# Interface mutations in a minibinder designed against Vsr

A loop tryptophan was the most distinctive residue of the site on the bacterial DNA mismatch repair protein Vsr, its indole ring lying against the third helix of a 63-residue minibinder. Other aromatic side chains, together with asparagines and basic residues, made up most of the remaining site. All structures and binding effects described here were computed, and none was measured.

Target sequence: MRSQARSDTAPELELRRELHRRGLRYRVGLRVPGRPRRTIDIAFPARKVAVFVDGCFWHRCPVHSVPAKNNASWWAAKLDGNVARDAETSAVLESDGWLVLRVWEHEPVRTAAERVSAAWAERG

Starting binder sequence: PLSADQSLARLDRRLREEKPSLAEAEAMASRVLDAFEDSPERPRVAREVRRIMDAYSERRAAQ

A model of the two together, with the target as the first chain:
């Protein structure tokens, strides 16, 4: 039984729409090799390009991440753990020959799409 | 196991009804985050947990 349980963010959807408009064929939710419960936001398996769209809060954007007003130490620990998890995921993919591109949700959609297109073309 | 929406709704409801200490609220929130550690929904869950916890902290400060 097919079911979509995943929640897509607006920045991720905007980027996917722009990539589709440019004729790039991607897959969503492709599992990370060796980490079956982790997935790649936007993947190009034939060229081994993996794209992650990082939210400014959860991934500690250097421009927009601000210390929590409440529960600051607790949040710092949770965010640090997530940054470490991001690094592990990227390393696993890179060790399997993938080019990993992380784009911030605050990046203009056109700019992010150009970065993805360039990475995809380079691997062609 | 509860869905992300069910887990978030349960957290919000328990905070409103039980009014736990901030430390206990953090423990409750930690359990929700841990339940979705490997989920593609984890970034959304974290964002919603932040919203719920901030609202709770504001309600306690208004006492």
């Amino acid at each position: 039984m097919r079911s979509q349980a995943r929640s897509d963010t607006a920045p991720e959807l905007e980027l996917r729409r722009e990539l589709h408009r440019r004729g790039l064929r991607y897959r969503v939710g492709l599992r990370v090799p060796g980490r079956p419960r982790r997935t790649i936001d936007i993947a190009f398996p034939a060229r081994k390009v993996a794209v992650f769209v990082d939210g400014c809060f959860w991934h500690r954007c250097p421009v927009h991440s601000v210390p929590a007003k409440n529960n600051a130490s607790w949040w710092a620990a949770k965010l640090d753990g997530n940054v470490a998890r991001d690094a592990e995921t990227s390393a696993v993919l890179e060790s399997d020959g993938w080019l990993v591109l992380r784009v911030w949700e605050h990046e203009p959609v056109r700019t992010a799409a150009e970065r993805v297109s360039a990475a995809w073309a380079e691997r062609g | 196991p509860l869905s992300a929406d069910q887990s978030l709704a349960r957290l919000d409801r328990r905070l409103r009804e039980e009014k736990p200490s901030l430390a206990e609220a953090e423990a409750m929130a930690s359990r929700v985050l841990d339940a979705f550690e490997d989920s593609p929904e984890r970034p959304r869950v974290a964002r919603e947990v932040r919203r719920i916890m901030d609202a709770y902290s504001e309600r306690r400060a208004a006492q």

Each step mutated the working design, meaning the best binder up to that point, and was compared with it.

## 1. P43Q

P43Q was predicted to help binding greatly. Binder Pro43, in helix 3, had rested against target Trp58. Glutamine kept that contact and added hydrogen bonds to the target backbone at Val53 and Gly55. Elsewhere, binder Ala46 came against target Phe57, and binder Glu26 lost its packing with target Asn71. The gain probably came from the side-chain amide, which can pair with exposed backbone groups as a proline ring cannot. The mutation was carried forward.

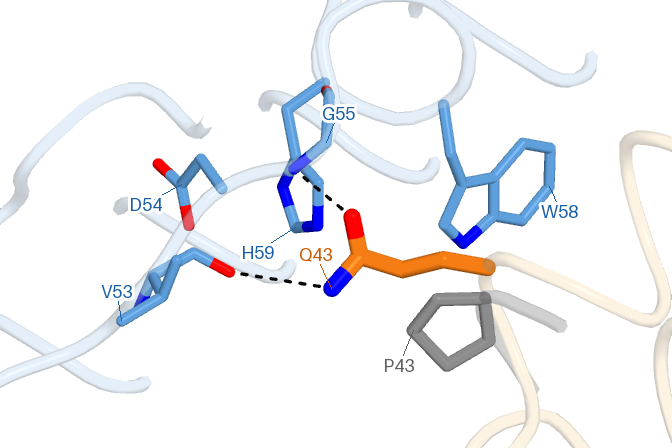
P43Q with target Val53, Gly55, Trp58 and His59, showing the old side chain in gray, the new one in orange and target residues in blue. The close-ups each come from a single predicted structure, whose polar contacts are dashed; the text follows the consensus of the predictions, so the two can differ.

## 2. R42A+D54V

In the presence of R42A+D54V, predicted binding was greatly diminished. In helix 3, binder Arg42 had lain against target Trp58, near the like charge of target Arg85, while binder Asp54 had hydrogen-bonded to target Asn70. The variant could not be placed reliably on the target. Alanine would relieve charge repulsion but offer less packing, and the valine side chain cannot hydrogen-bond, so either mutation could have been responsible. Neither was kept.

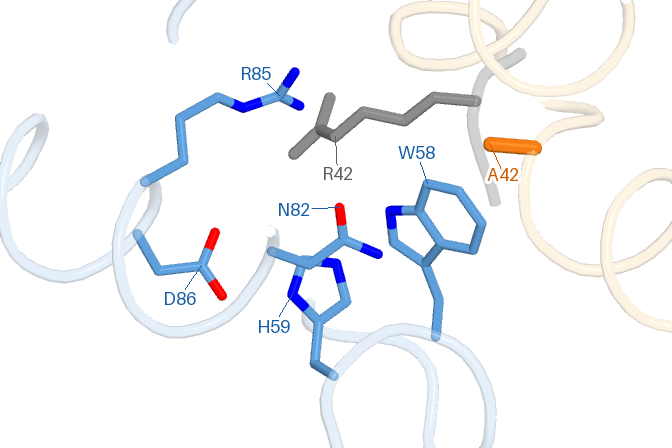
R42A with target Trp58, His59, Asn82, Arg85 and Asp86.

## 3. A46F

Mutant A46F had about the same computed binding as the working design. Binder Ala46, in helix 3, had touched target Phe57 and Trp58, and the phenyl ring also reached target Trp75, Lys78 and Leu79. Binder Met53 gained contact with target Trp75, but binder Val49 lost it, and target Trp74 lost its hydrogen bond from binder Ser30 and its packing with binder Leu33. The larger ring apparently traded existing contacts for new ones. Alanine was retained.

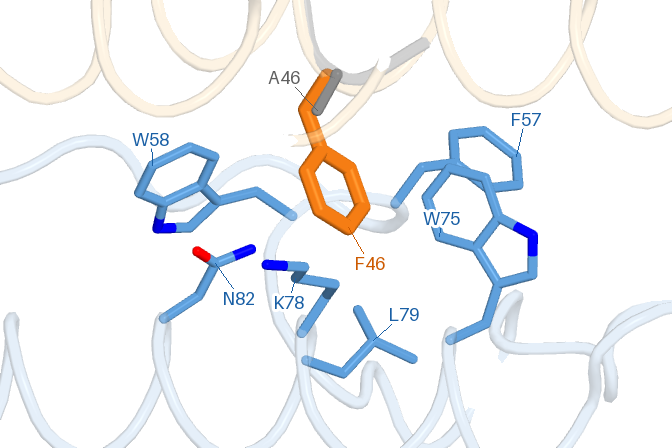
A46F with target Phe57, Trp58, Trp75, Lys78 and Leu79.

## 4. E37V

E37V seemed to help binding in the predictions. Binder Glu37, in the loop between helices 2 and 3, had engaged target Arg85 through a backbone hydrogen bond, without forming a salt bridge. Valine instead packed against that arginine. The acidic group may therefore have contributed little, whereas a compact hydrophobic side chain could suit the nonpolar portion of an arginine. E37V joined P43Q in the working design.

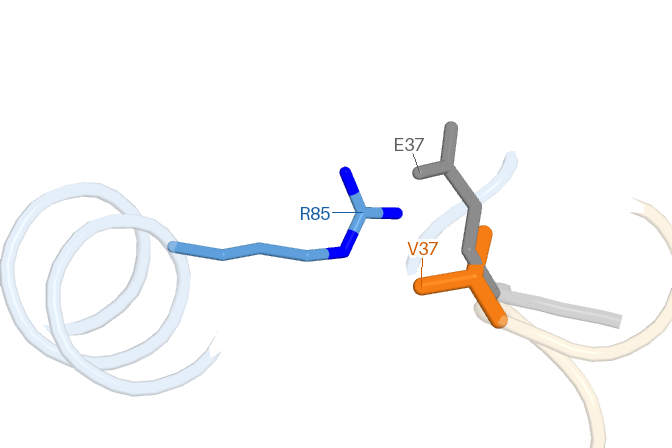
E37V beside target Arg85.

## 5. S30F

With S30F present, modelled binding fell sharply. Binder Ser30, in helix 2, had formed hydrogen bonds with target Trp74 and Lys78, and no dependable arrangement of the complex emerged after its replacement. Phenylalanine lacks the hydroxyl and needs far more room, so lost hydrogen bonding and crowding against the target helix were both plausible causes. Serine stayed.

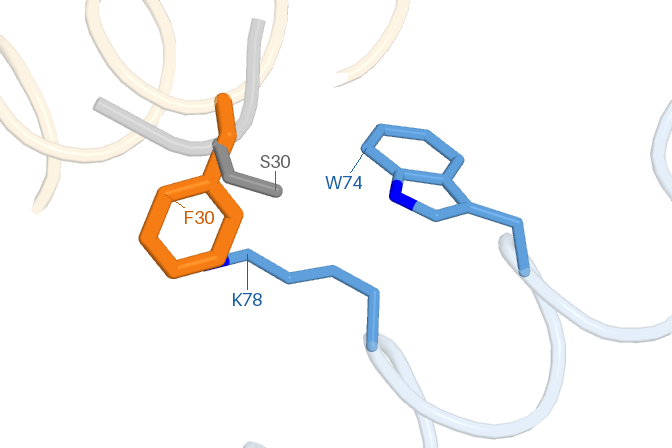
S30F with target Trp74 and Lys78.

## 6. E26L+M53R

For mutant E26L+M53R, expected binding was much diminished. Binder Glu26, in helix 2, had hydrogen-bonded to target Asn71 and leaned on target Trp74, while binder Met53, in helix 3, had only grazed Asn71. The position of the variant on the target was uncertain. Leucine removed a polar group and arginine introduced a long, charged side chain near the same asparagine, but their effects could not be separated. The pair was discarded.

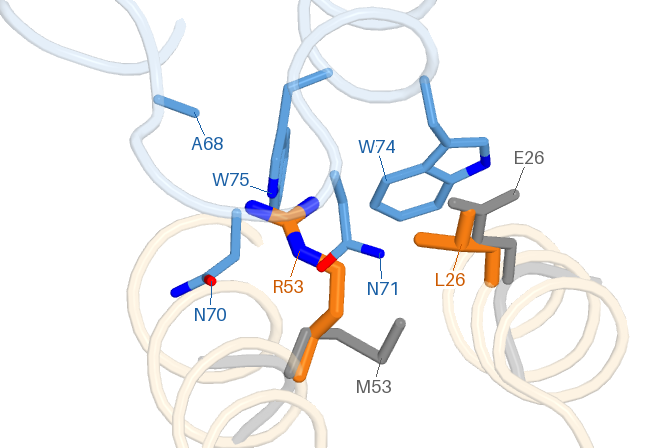
E26L+M53R laid onto the pose of the earlier design, with target Asn70, Asn71, Trp74 and Trp75.

## 7. R42K+M53S

R42K+M53S was predicted to hurt binding severely. Both helix 3 residues had been at the margin of the working design's interface: binder Arg42 brushed target Asp41, Trp58 and His59, and binder Met53 brushed target Asn71. Lysine preserved the charge at one site, while serine made the other small and polar. No trustworthy complex resulted, and the faint original contacts did not explain so large a loss. The working design was unchanged.

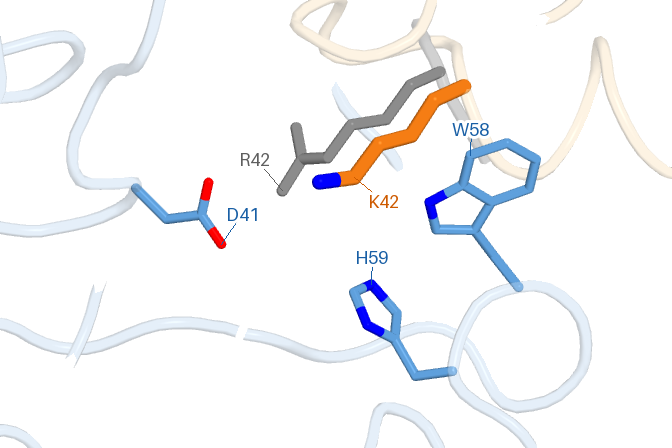
R42K with target Asp41, Trp58 and His59.

## 8. R47L+R50T

In the presence of R47L+R50T, computed binding was far weaker. In helix 3, binder Arg47 had made only glancing contact with target Phe57 and Glu105, whereas binder Arg50 had stretched across target Phe57, Ala68 and Trp75. The variant had no well-defined placement. Threonine was perhaps too short to cover that aromatic surface, although the loss of charge at either position may also have mattered. Neither mutation was adopted.

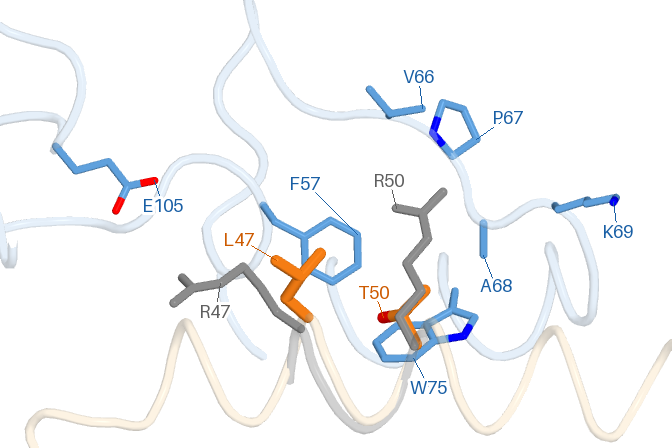
R47L+R50T with target Phe57, Ala68, Trp75 and Glu105.

## 9. L22Q+A46M

Mutant L22Q+A46M showed diminished predicted binding. Binder position 22, in helix 2, stayed at the fringe of target Asn71. Binder Met46 kept alanine's contacts with target Phe57 and Trp58 and extended to Trp75. However, binder Leu33 parted from target Trp75, binder Gln43 parted from target His59, and binder Ser57 lost its hydrogen bond to target Asn71. Binder Arg42 gained a salt bridge to target Asp86 but approached the positive target Arg85. The bulkier methionine may have unsettled its neighbours, though an effect of L22Q could not be excluded. Both were dropped.

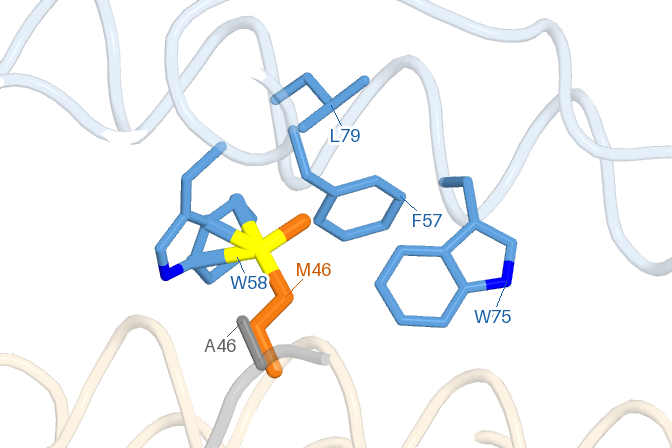
A46M with target Phe57, Trp58, Trp75 and Leu79.

## 10. S57D

S57D seemed to hurt modelled binding badly. Like the serine it replaced late in helix 3, aspartate contacted target Asn70 and hydrogen-bonded to target Asn71. The losses lay in helix 2, where binder Glu26 and Ser30 gave up their hydrogen bonds to target Asn71 and Trp74, respectively. Binder Leu33 also left target Trp75, while binder Met53 met it. A new negative charge near the asparagine already engaged by Glu26 may have shifted this part of the interface. The neutral serine was kept.

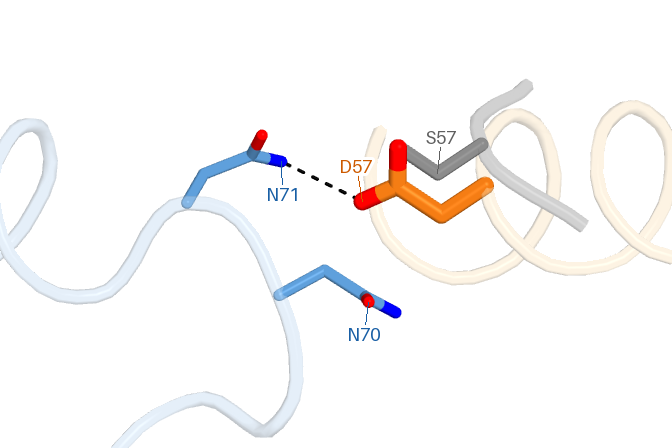
S57D with target Asn70 and Asn71.

## 11. L33M

With L33M, binding to the target appeared diminished in the predictions. Binder Leu33, in helix 2, had nestled against target Trp74, Trp75 and Lys78. Methionine retained these partners and added target Trp58, while salt bridges formed from binder Asp34 to target Lys78 and from binder Arg42 to target Asp86. These contacts did not account for the decline; the more flexible methionine was possibly costlier to hold in place. Leucine remained.

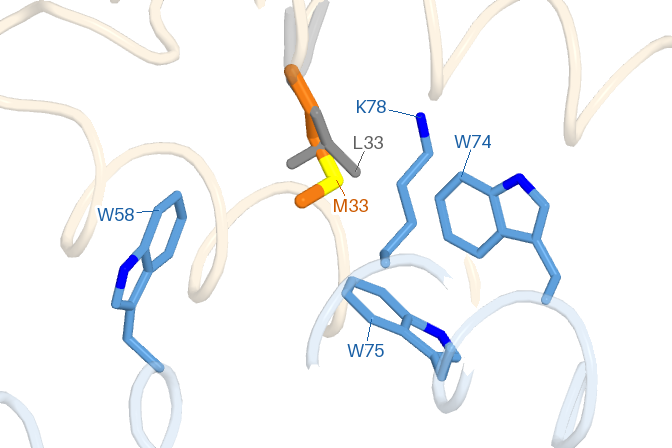
L33M with target Trp58, Trp74, Trp75 and Lys78.

## 12. D38T

For mutant D38T, computed binding was greatly reduced. Binder Asp38, in the loop before helix 3, had formed salt bridges with target Arg37 and Arg85. Threonine still lay against target Arg37 but, being neutral, made neither bridge. No other contact changed, which suggested that charge pairing with these arginines was the main contribution of this position. The mutation was rejected.

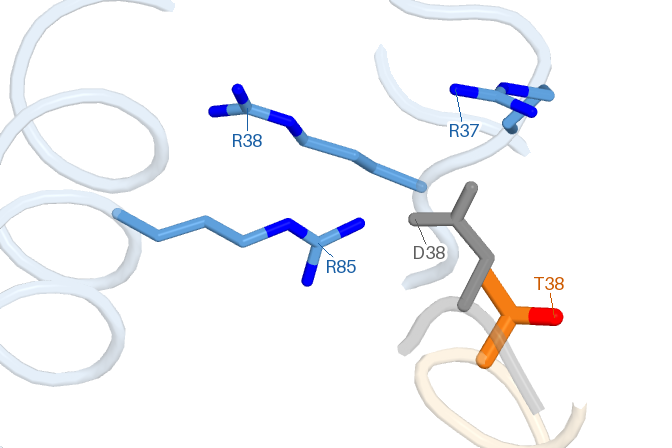
D38T with target Arg37, Arg38 and Arg85.

## 13. D54Q

D54Q was predicted to do considerable harm to binding. Binder Asp54, in helix 3, had hydrogen-bonded to target Asn70, and the glutamine variant could not be positioned with any certainty. Since glutamine can also form hydrogen bonds, the shorter reach or the negative charge of aspartate probably mattered. The loss of this residue may thus have contributed in step 2 as well. Aspartate was retained.

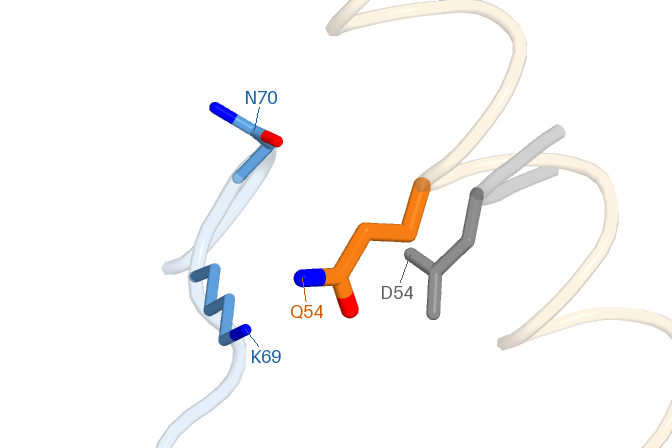
D54Q with target Lys69 and Asn70.

## 14. L22Y+R50I

In the presence of L22Y+R50I, expected binding dropped steeply. Binder Leu22 had scarcely reached target Asn71, whereas binder Arg50 had covered target Phe57, Ala68 and Trp75. The new complex was too uncertain for its contacts to be read. As in step 8, a shorter, branched, uncharged residue at position 50 was a likely cause, but the bulky tyrosine could have shared the blame. Neither mutation went forward.

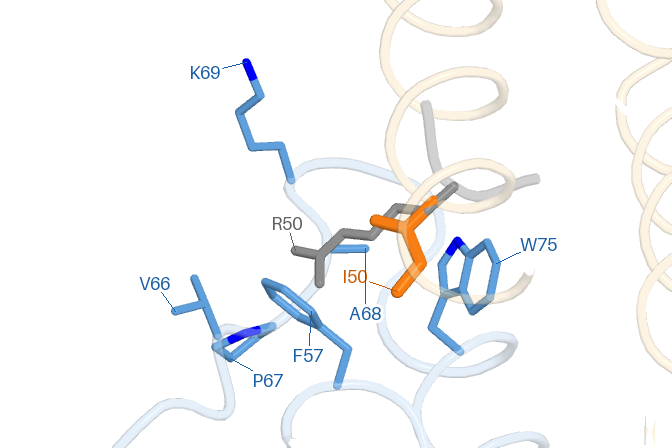
R50I with target Phe57, Ala68 and Trp75.

## 15. A55G

In mutant A55G, predicted binding was essentially preserved. Binder position 55, in helix 3, made no lasting contact with the target as either alanine or glycine, consistent with a methyl group lying outside the interface. Glycine generally makes helices less stable, but no such cost was evident here. The working design kept alanine.

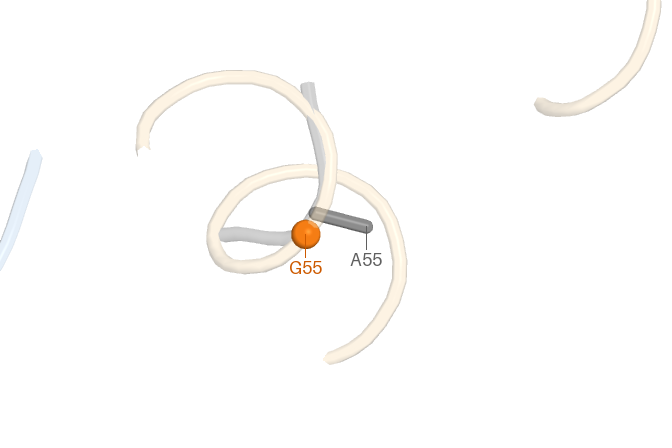
A55G, with no target residue near enough to be drawn.

## 16. R50F

R50F seemed to hurt computed binding greatly. Phenylalanine met target Phe57, Ala68 and Trp75, just as binder Arg50 had. Binder Arg42 gained a hydrogen bond to target Asn82 while nearing the like charge of target Arg85, binder Glu58 hydrogen-bonded to target Asn70, and binder Leu33 lost touch with target Trp75. Keeping the same partners at position 50 was evidently insufficient. A flexible, positive side chain may suit this patch better, since cations can interact favorably with the faces of aromatic rings. The mutation was not kept.

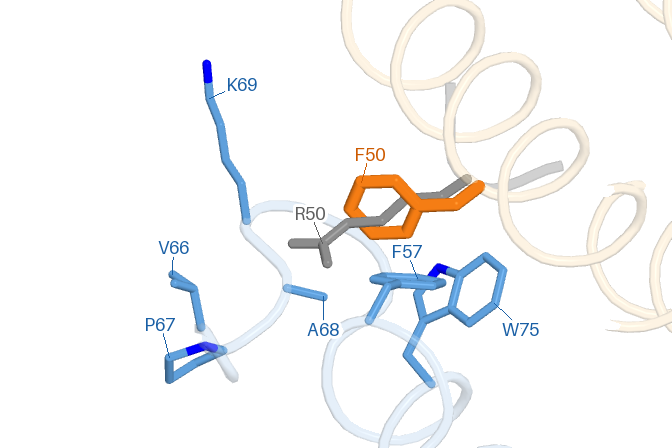
R50F with target Phe57, Ala68 and Trp75.

## 17. E26Q+R50K

With E26Q+R50K, modelled binding appeared enhanced. Binder Gln26 preserved the hydrogen bond to target Asn71 and the packing against target Trp74, now without a negative charge. Binder Lys50 stayed on target Phe57 and Trp75 but no longer met Ala68. Unlike threonine, isoleucine and phenylalanine, lysine kept a long, positively charged chain at that site. Neither residue gained a partner, so the contacts left the improvement unexplained, and neither mutation could be credited alone. Both entered the working design.

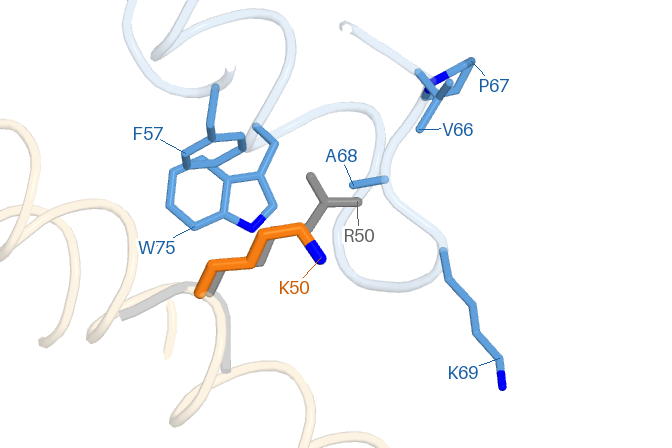
R50K with target Phe57, Ala68 and Trp75.

## 18. M53F

Mutant M53F had far lower predicted binding. Binder Met53, in helix 3, had only skimmed target Asn71, and phenylalanine packed against it more fully. In exchange, binder Ser30 lost its hydrogen bond to target Trp74, and binder Leu33 separated from target Trp74 and Trp75. The rigid ring may have wedged helix 2 away from these tryptophans. Methionine was retained.

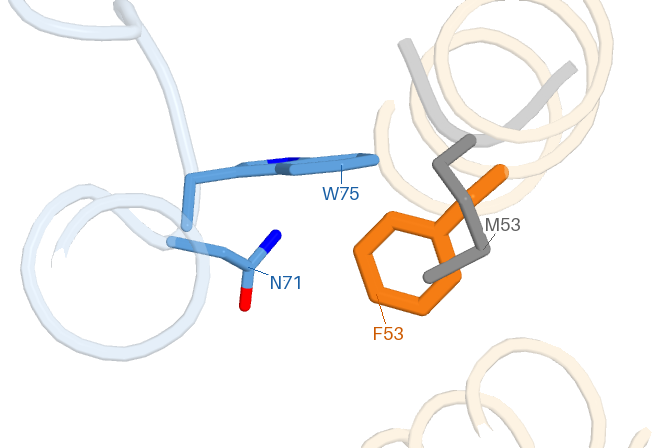
M53F with target Asn71 and Trp75.

## 19. Q26L+V37D

Q26L+V37D was computed to hurt binding severely. Binder Leu26 lay against target Asn71 and Trp74 but could not reproduce the hydrogen bond from glutamine to Asn71, and binder Ser30 lost its own bond to Trp74. In the loop, binder Asp37 replaced valine's packing against target Arg85 with a backbone hydrogen bond and a salt bridge, while binder Asp38 lost its bridge to that arginine. The adjacent aspartates may have competed for one partner, although the share of each mutation was unresolved. Both were discarded.

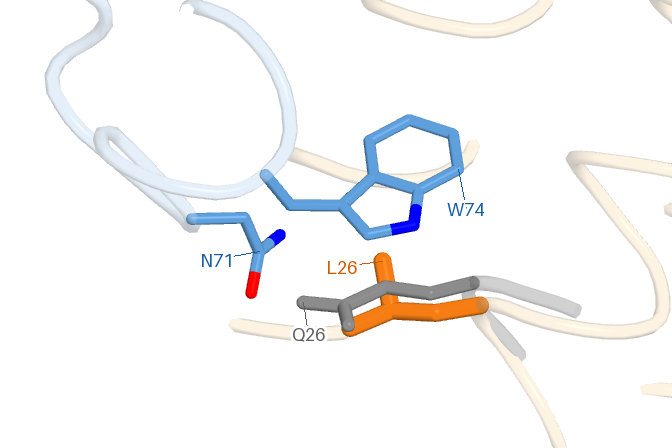
Q26L with target Asn71 and Trp74.

## Final design and preferences of the site

The best design was the one obtained in step 17. It carried E26Q+E37V+P43Q+R50K, had a confidently modelled interface and was predicted to bind far better than the starting binder.

Final binder sequence: PLSADQSLARLDRRLREEKPSLAEAQAMASRVLDAFVDSPERQRVAREVKRIMDAYSERRAAQ

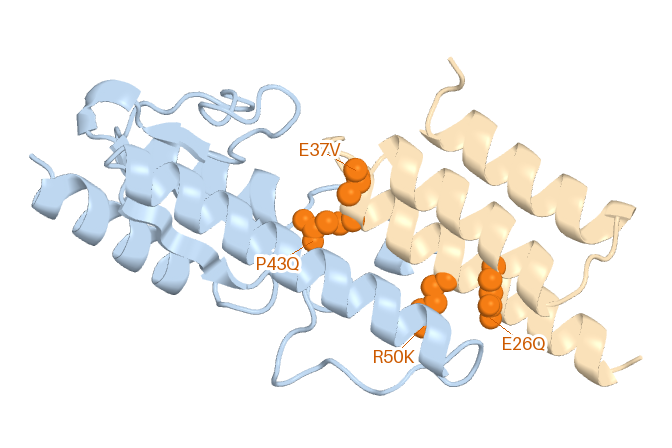
The whole final complex, with the target in pale blue, the binder in pale orange and side chains that differ from the start as orange spheres.

In binder helix 3, the predictions favored glutamine at position 43, bonding to the target backbone beside Trp58, and a long, positive side chain at 50, lying on target Phe57 and Trp75. Alanine sufficed at 46. Facing target Asn70 and Asn71, they favored aspartate at 54 and a small, neutral serine at 57. Methionine was preferred at 53 despite its slight contact. In the final model, salt bridges also joined binder Arg42, Arg47 and Glu58 to target Asp41, Glu105 and Lys69, respectively, though none was tested alone.

In helix 2, the predictions favored a hydrogen-bonding residue at 26, with glutamine doing best alongside binder Lys50, and serine at 30 and leucine at 33 against the surface formed by target Trp74, Trp75 and Lys78. In the binder loop, they favored valine at 37 next to aspartate at 38, which paired with target Arg37 and Arg85.

They disfavored phenylalanine at binder positions 30 and 53, methionine at 33, loss of charge at 38, 50 or 54, and added negative charge at 57. Extra local contacts brought no predicted benefit when helix 2 lost contacts with target Trp74 or Trp75 in return.